Student: What is the starting design, and how does it sit on its target?

The target is 5-oxoprolinase subunit PxpB from Limnobacter, possibly just one domain of it: MPNLPQSPLLIRPLSEIAILVTPRLSVDPFVWPSLLNRLRQSHVLLASLLDESSFEWVLADQSLTLLFPPHLAFPFAQLNALSDFLNDHFQAVLADEATPNAEGAVHLIEVSYGGEAGEDLPEVAKQLGLSEREVVQIHTEPLYRVEFIGFLPGFAYLGGLPPSLHLPRRAEPRDRVPAGALAVASRYTAIYPMVSPGGWHLLGQSEFNLFSTDQWPPNRLQAGDSVRFVEV

The starting design is an 85-residue minibinder: MDDEDYRRLFIRMFFRAALSELVFLYGEYINNGGDDFGDFFPAVRRLLRFYRRTFSDEEFKEFLDLLFRTSFFRDYFRYALRFAR

A model of the two together, with the target as the first chain:
């Protein structure tokens, strides 16, 4: 073979305690929850490499961040070894023939579409050249995947939104979006876990409890889980 | 768990979500050619203002200390905070 593959992951220190991991080329978003699962299964080996066991991973769009405890420093002498370790696991996930964790939990989430809770539904339908009924039908059809948690605890970025429903964020975000609001923006759909500002288009409302400090884990949804919406 | 344990968990959960959001927003900024500073800074400022309203002063200080330690965005945060009035 005239060209050997380059290391497909880039490893960049963000700070003394945070190492950003990104791909040279974007990959299927579902790769990242699978990679995270493999890294968690290899935690003991990685902890030995880094001489520290209390680190954690933060998942985001097309990225993972290794986060060291705040009072320590990442052992930068080990950066190349970390890179080799991560690239080996990433290559294994990309090979994908035996990835056992393609299936997280499946959640059925009931949504009341339209009305006051889905106040943007008429305008979304108009902008897309669809009826409101068609928007709801298209939105409920996929099995969505949790790609990562961002913005707020419990705010799960759901991938799999059909391209026919893709819209940019609102030009003027709201100061106050109610907890439980179902929304779309760009290629994502999500439910707001608490009252917050937000610029996504509101399609409906759910009573599904996304975040609670009264239970473990506090987030009901985790990266790699699947979601199907059910109109009520 | 005692109240201090719940407080640290609460701050940590918001911090992880914020870090993930900032990395995501920065990635979008770069993918759009890096010309649109106007969209990135207002988004960061809105996030920080909401978190400030969500936390007590002591909690927000602890949150910011974590955020500044973990991000090359440190200069951006100082800039956004100085002009967020």
């Amino acid at each position: 073979m005239p060209n050997l593959p380059q290391s497909p992951l880039l490893i960049r220190p963000l700070s003394e305690i945070a190492i950003l991991v990104t791909p040279r080329l974007s990959v299927d978003p579902f790769v990242w929850p699978s990679l995270l699962n493999r890294l968690r299964q290899s935690h003991v080996l990685l902890a030995s490499l880094l001489d520290e066991s209390s680190f954690e991973w933060v998942l985001a769009d097309q990225s993972l961040t290794l986060l060291f405890p705040p009072h320590l420093a990442f052992p930068f002498a080990q950066l190349n070894a970390l890179s080799d370790f991560l690239n080996d696991h990433f290559q294994a996930v990309l090979a994908d023939e035996a990835t056992p964790n393609a299936e997280g939990a499946v959640h059925l989430i009931e949504v009341s579409y339209g009305g006051e809770a889905g106040e943007d539904l008429p305008e979304v339908a108009k902008q897309l050249g669809l009826s409101e009924r068609e928007v709801v039908q298209i939105h409920t059809e996929p099995l969505y995947r949790v790609e990562f948690i961002g913005f707020l605890p419990g705010f799960a970025y759901l991938g799999g939104l059909p391209p026919s429903l893709h819209l940019p964020r609102r030009a003027e975000p709201r100061d106050r979006v109610p907890a439980g609001a179902l929304a779309v923006a760009s290629r994502y759909t999500a439910i707001y876990p608490m009252v917050s500002p937000g610029g996504w288009h509101l399609l409906g409302q759910s009573e599904f409890n996304l975040f609670s400090t009264d239970q473990w884990p506090p987030n009901r949804l985790q990266a790699g889980d699947s979601v199907r919406f059910v109109e009520v | 768990m005692d109240d201090e344990d719940y407080r640290r968990l609460f701050i940590r959960m918001f911090f992880r979500a914020a870090l993930s959001e900032l990395v995501f927003l920065y990635g979008e900024y770069i993918n759009n050619g890096g010309d649109d500073f106007g969209d990135f800074f207002p988004a960061v400022r809105r996030l920080l203002r909401f978190y400030r309203r969500t936390f007590s002063d002591e909690e927000f200080k602890e949150f910011l200390d974590l955020l500044f330690r973990t991000s090359f965005f440190r200069d951006y945060f100082r800039y956004a905070l100085r002009f967020a009035r």

Tutor: Its first helix lies across the target's strands around V58 and the loop from G150 to P153. Its second helix also meets that loop, while the end of the third and start of the fourth reach the target's L14 and P70. All structures and outcomes here are computed, not measured.

Student: Would R12Q hurt how this binder sticks to the target?

Tutor: No, likely no real effect is the prediction. In the first helix, the binder's R12 forms a salt bridge with target E56, whereas glutamine makes no steady contact. The bridge may be dispensable because binder R16 also pairs with E56. R12 stays.

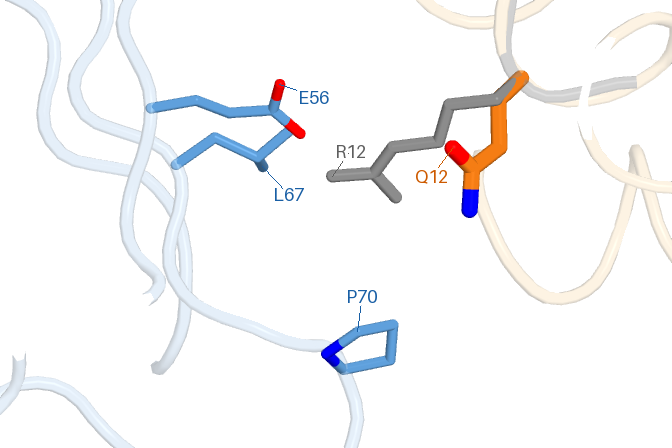
R12Q near target E56, L67 and P70, with the old side chain gray, the new one orange and target residues blue. Throughout, dashed lines are the polar contacts of just the one model drawn; a bond that most other predictions lack is treated as absent in the text.

Student: Would E21R make the binder better?

Tutor: Probably not; it looks worse in the prediction. The binder's E21, also in the first helix, hydrogen-bonds to target Y157 and the backbone of F151. Arginine still lies against F151, but loses those bonds and brings positive charge near target R169, which plausibly explains the decline.

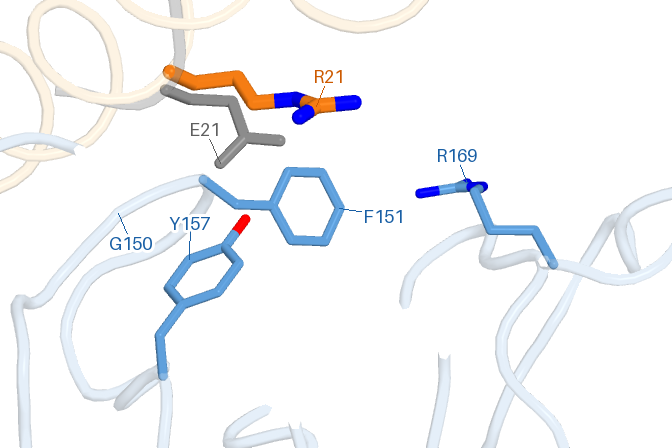
E21R with target G150, F151, Y157 and R169.

Student: Does V23F weaken the interaction?

Tutor: No, the modelled interaction is essentially unaffected. Valine in the first helix touches target A60, while phenylalanine reaches target L14 and L20 instead. That seems an even exchange of nonpolar contacts, and valine stays.

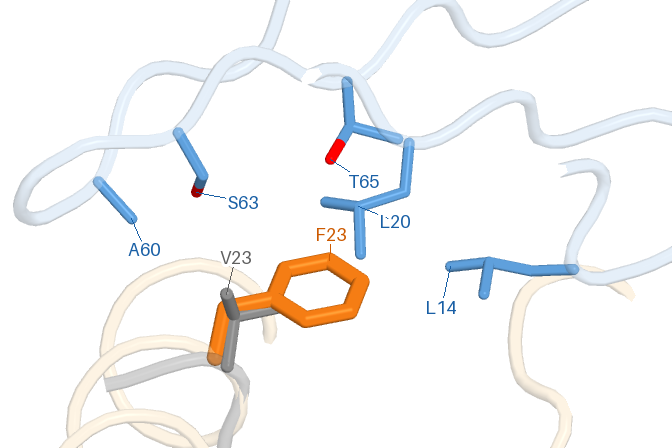
V23F with target L14, L20, A60, S63 and T65.

Student: What is your verdict on F14M/S20T/L66W: a help, a hindrance, or neither?

Tutor: A predicted hindrance. In the first helix, methionine keeps the binder's contacts with target L152 and P153 but loses M194. Threonine gives up serine's hydrogen bonds to the backbone of target L59 and I149, instead pressing against A60 and F148 through G150. In the third helix, tryptophan loses leucine's contact with target P70 and only grazes L67. No single substitution can take the blame.

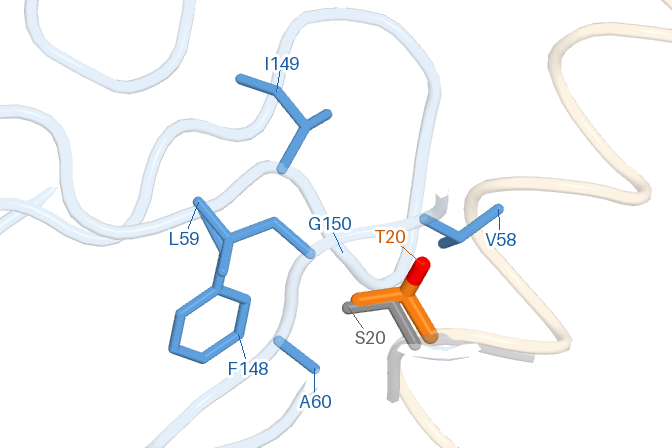
S20T with target V58, L59, A60, F148, I149 and G150.

Student: Does Y6K/S20A/R69L raise, lower, or preserve binding?

Tutor: It raises predicted binding, making this mutant the best design so far. Early in the first helix, tyrosine hardly reaches target T213, but lysine rests against it and forms a salt bridge with D214. Alanine trades serine's hydrogen bonds for contact with target A60. In the third helix, leucine loses arginine's hydrogen bond to target P70, keeps the backbone bond to S15, and nestles against I17 and P70. All three carry forward, though their separate contributions are unknown.

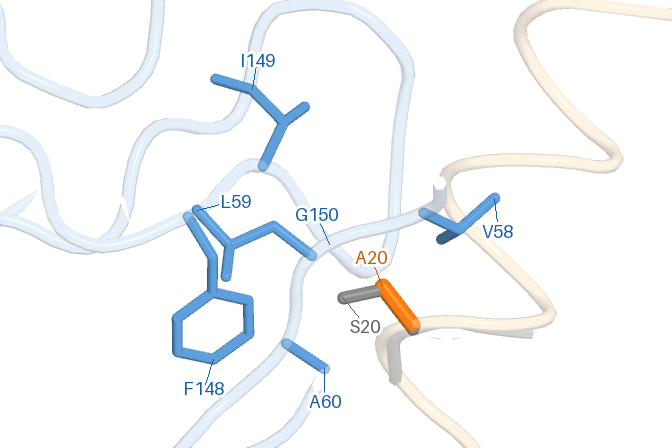
S20A with target V58, L59, A60, F148, I149 and G150.

Student: Does A20N render the binder less effective?

Tutor: Yes, it is expected to be less effective. Asparagine exchanges alanine's contact with target A60 for V58 and a hydrogen bond to the I149 backbone, while binder R12 and F15 lose their target contacts. I infer that space is tight here, which would also fit the threonine mutant.

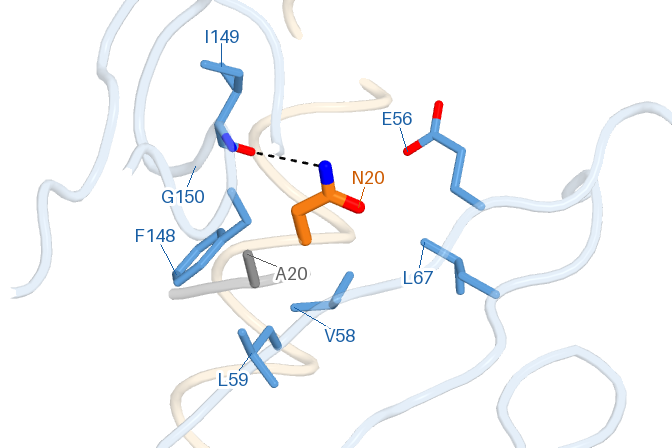
A20N with target E56, V58, L59, L67, F148, I149 and G150.

Student: Would F15V hurt binding?

Tutor: No, it is predicted to make little difference. The binder's F15, in the first helix, leans on target L67, and the shorter valine makes no steady contact. That packing appears nonessential, but with nothing gained, phenylalanine stays.

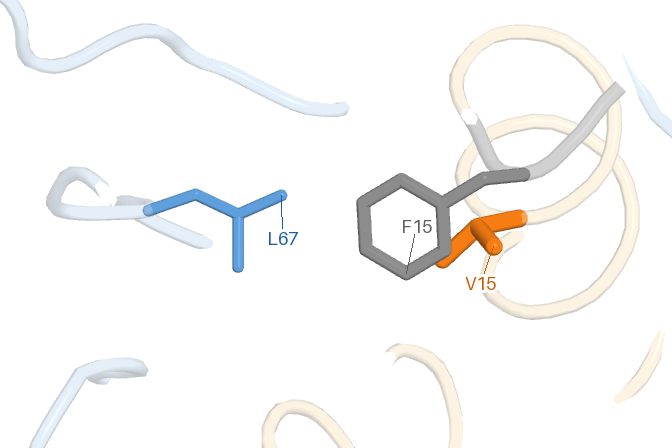
F15V with target L67.

Student: Would M1V make the binder better?

Tutor: Probably not; predicted binding looks unchanged. Methionine at the binder's tip only brushes target T213, and valine has no lasting contact, so there seems little to lose. M1 remains.

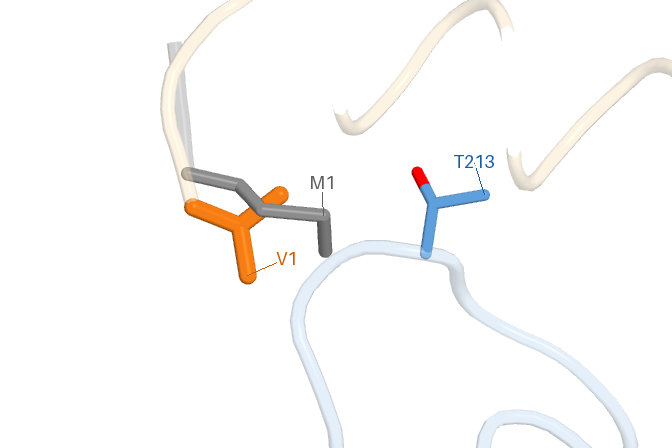
M1V with target T213.

Student: Does E21D weaken the interaction?

Tutor: Yes, it weakens the computed interaction. Aspartate keeps the charge and the hydrogen bonds to target F151 and Y157, and adds contact with G150, so the contacts don't readily explain this. Perhaps the shorter side chain makes those bonds with poorer geometry. Glutamate stays, having outdone both replacements.

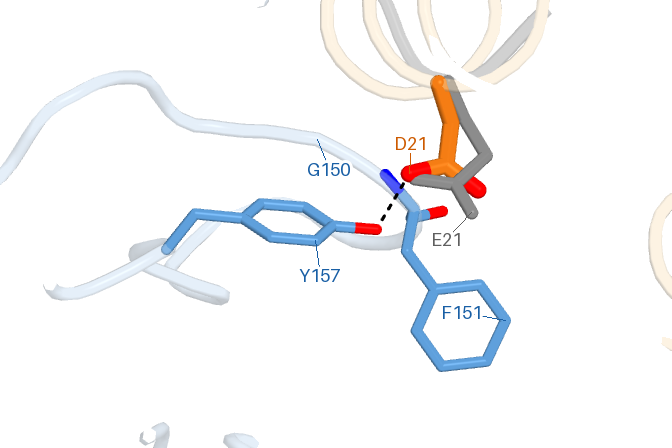
E21D with target G150, F151 and Y157.

Student: Is S71A a help, a hindrance, or neither?

Tutor: Neither, really, by prediction. In this design, serine at the start of the binder's fourth helix only skims target L14 and S15, and alanine skims L14. Its hydroxyl seems to contribute little in this arrangement. Serine is kept.

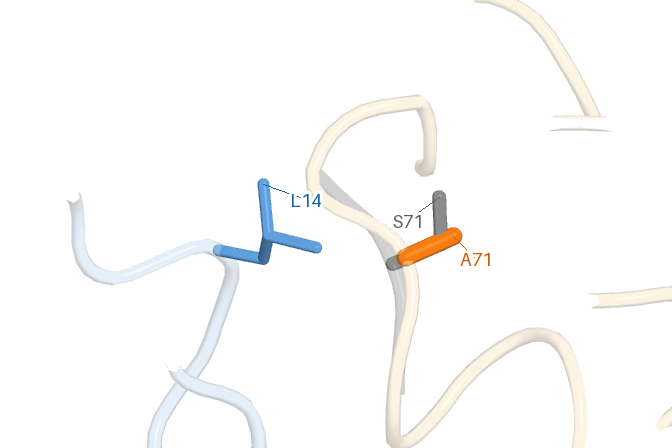
S71A with target L14.

Student: Does F72H raise, lower, or preserve binding?

Tutor: It preserves modelled binding. The binder's F72, in the fourth helix, rests on target R12 and L14, while histidine keeps only L14. A smaller, more polar ring apparently suffices, but F72 stays.

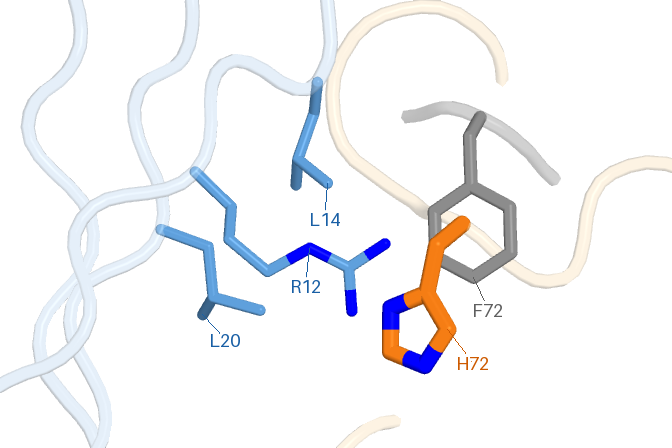
F72H with target R12, L14 and L20.

Student: Does T70I render the binder less effective?

Tutor: No, it is predicted to be more effective, and becomes the best design so far. In the loop before the binder's fourth helix, threonine touches target A18 at this stage, whereas isoleucine settles against L14 and I17. A larger, wholly nonpolar side chain plausibly suits those greasy neighbours. Binder S71 now also hydrogen-bonds to the backbone of target L14.

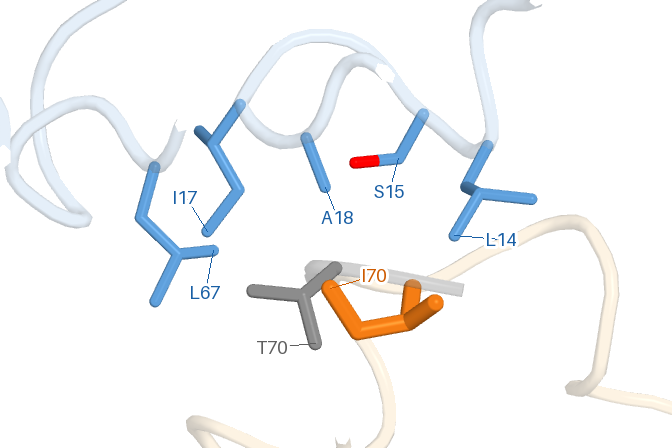
T70I with target L14, S15, I17, A18 and L67.

Student: Would R16K/A43D/R46L hurt binding?

Tutor: No, likely no real effect on the predicted binding. Lysine keeps arginine's salt bridge with target E56 and contact with V58, loses its hydrogen bond to the W57 backbone, and adds L67. In the second helix, neither A43 nor R46 steadily touches the target in this design; aspartate now pairs with target R169 and leucine meets P173. Gains and losses may cancel, and none of these substitutions is kept.

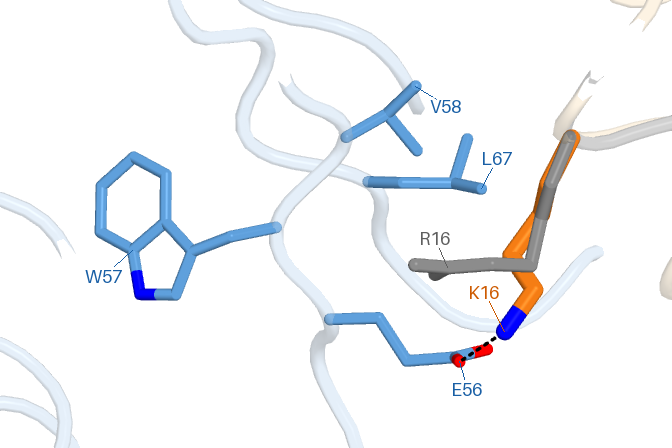
R16K with target E56, W57, V58 and L67.

Student: Would R12K/F24Y/S71G make the binder better?

Tutor: Probably not; the prediction looks worse. Lysine retains the salt bridge to target E56. Tyrosine, in the first helix, touches the same target residues as phenylalanine: D61, F148, Y157 and Y188. Glycine loses serine's hydrogen bonds to target L14. That loss is a suspect, but tyrosine's added hydroxyl could also matter, and this mutant cannot separate them.

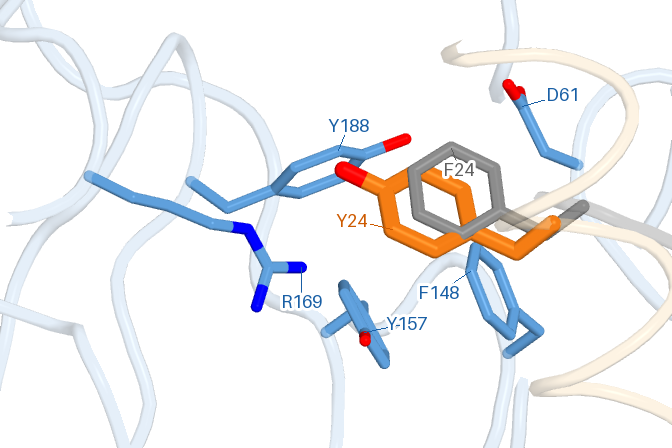
F24Y with target D61, F148, Y157, R169 and Y188.

Student: Does S71L weaken the interaction?

Tutor: Yes, it is expected to weaken it. Serine bonds to the backbone of target L14 through both its own backbone and its hydroxyl, while leucine loses those bonds and makes only glancing contact. Alanine was tolerated before T70I, when the bonds were absent, so serine may matter only once they form. Leucine's bulk could also be responsible.

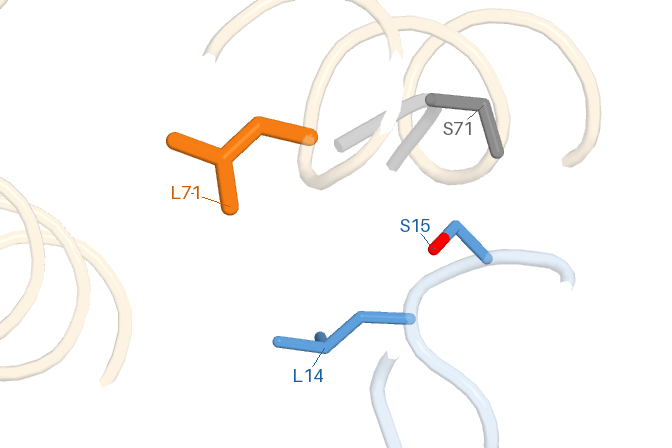
S71L with target L14 and S15.

Student: Which design comes out best overall?

Tutor: The one carrying Y6K/S20A/R69L/T70I. It is predicted to bind far better than the starting design, and its modelled interface is confident.

Its sequence is: MDDEDKRRLFIRMFFRAALAELVFLYGEYINNGGDDFGDFFPAVRRLLRFYRRTFSDEEFKEFLDLLFLISFFRDYFRYALRFAR

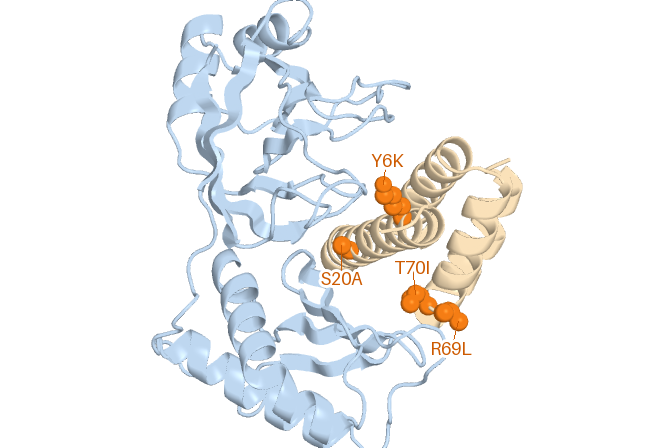
The whole final complex, with the target pale blue, the binder pale orange and side chains that differ from the start as orange spheres.

Student: So what does this target want from a binder?

Tutor: The predictions favor a first helix that lays nonpolar side chains along the target: binder M13, F14 and A17 around target P153, and F24 against F148, Y157 and Y188. Binder L47, F50 and Y51 support it at target F151 and L152, although most of these positions are not varied. Position 21 favors glutamate, bonded to target F151 and Y157, and position 20 appears to want something small, such as alanine.

At one edge, they favor isoleucine at binder position 70 against target L14 and I17, with serine at 71 bonding to the L14 backbone. Leucine at 69 and, at the other edge, lysine at 6 facing target D214 look suitable, though they are supported only together with alanine at 20.

Binder positions 1, 12, 15, 23 and 72 tolerate the single substitutions tried. The predictions advise against arginine or aspartate at 21, asparagine at 20, and leucine at 71 beside I70.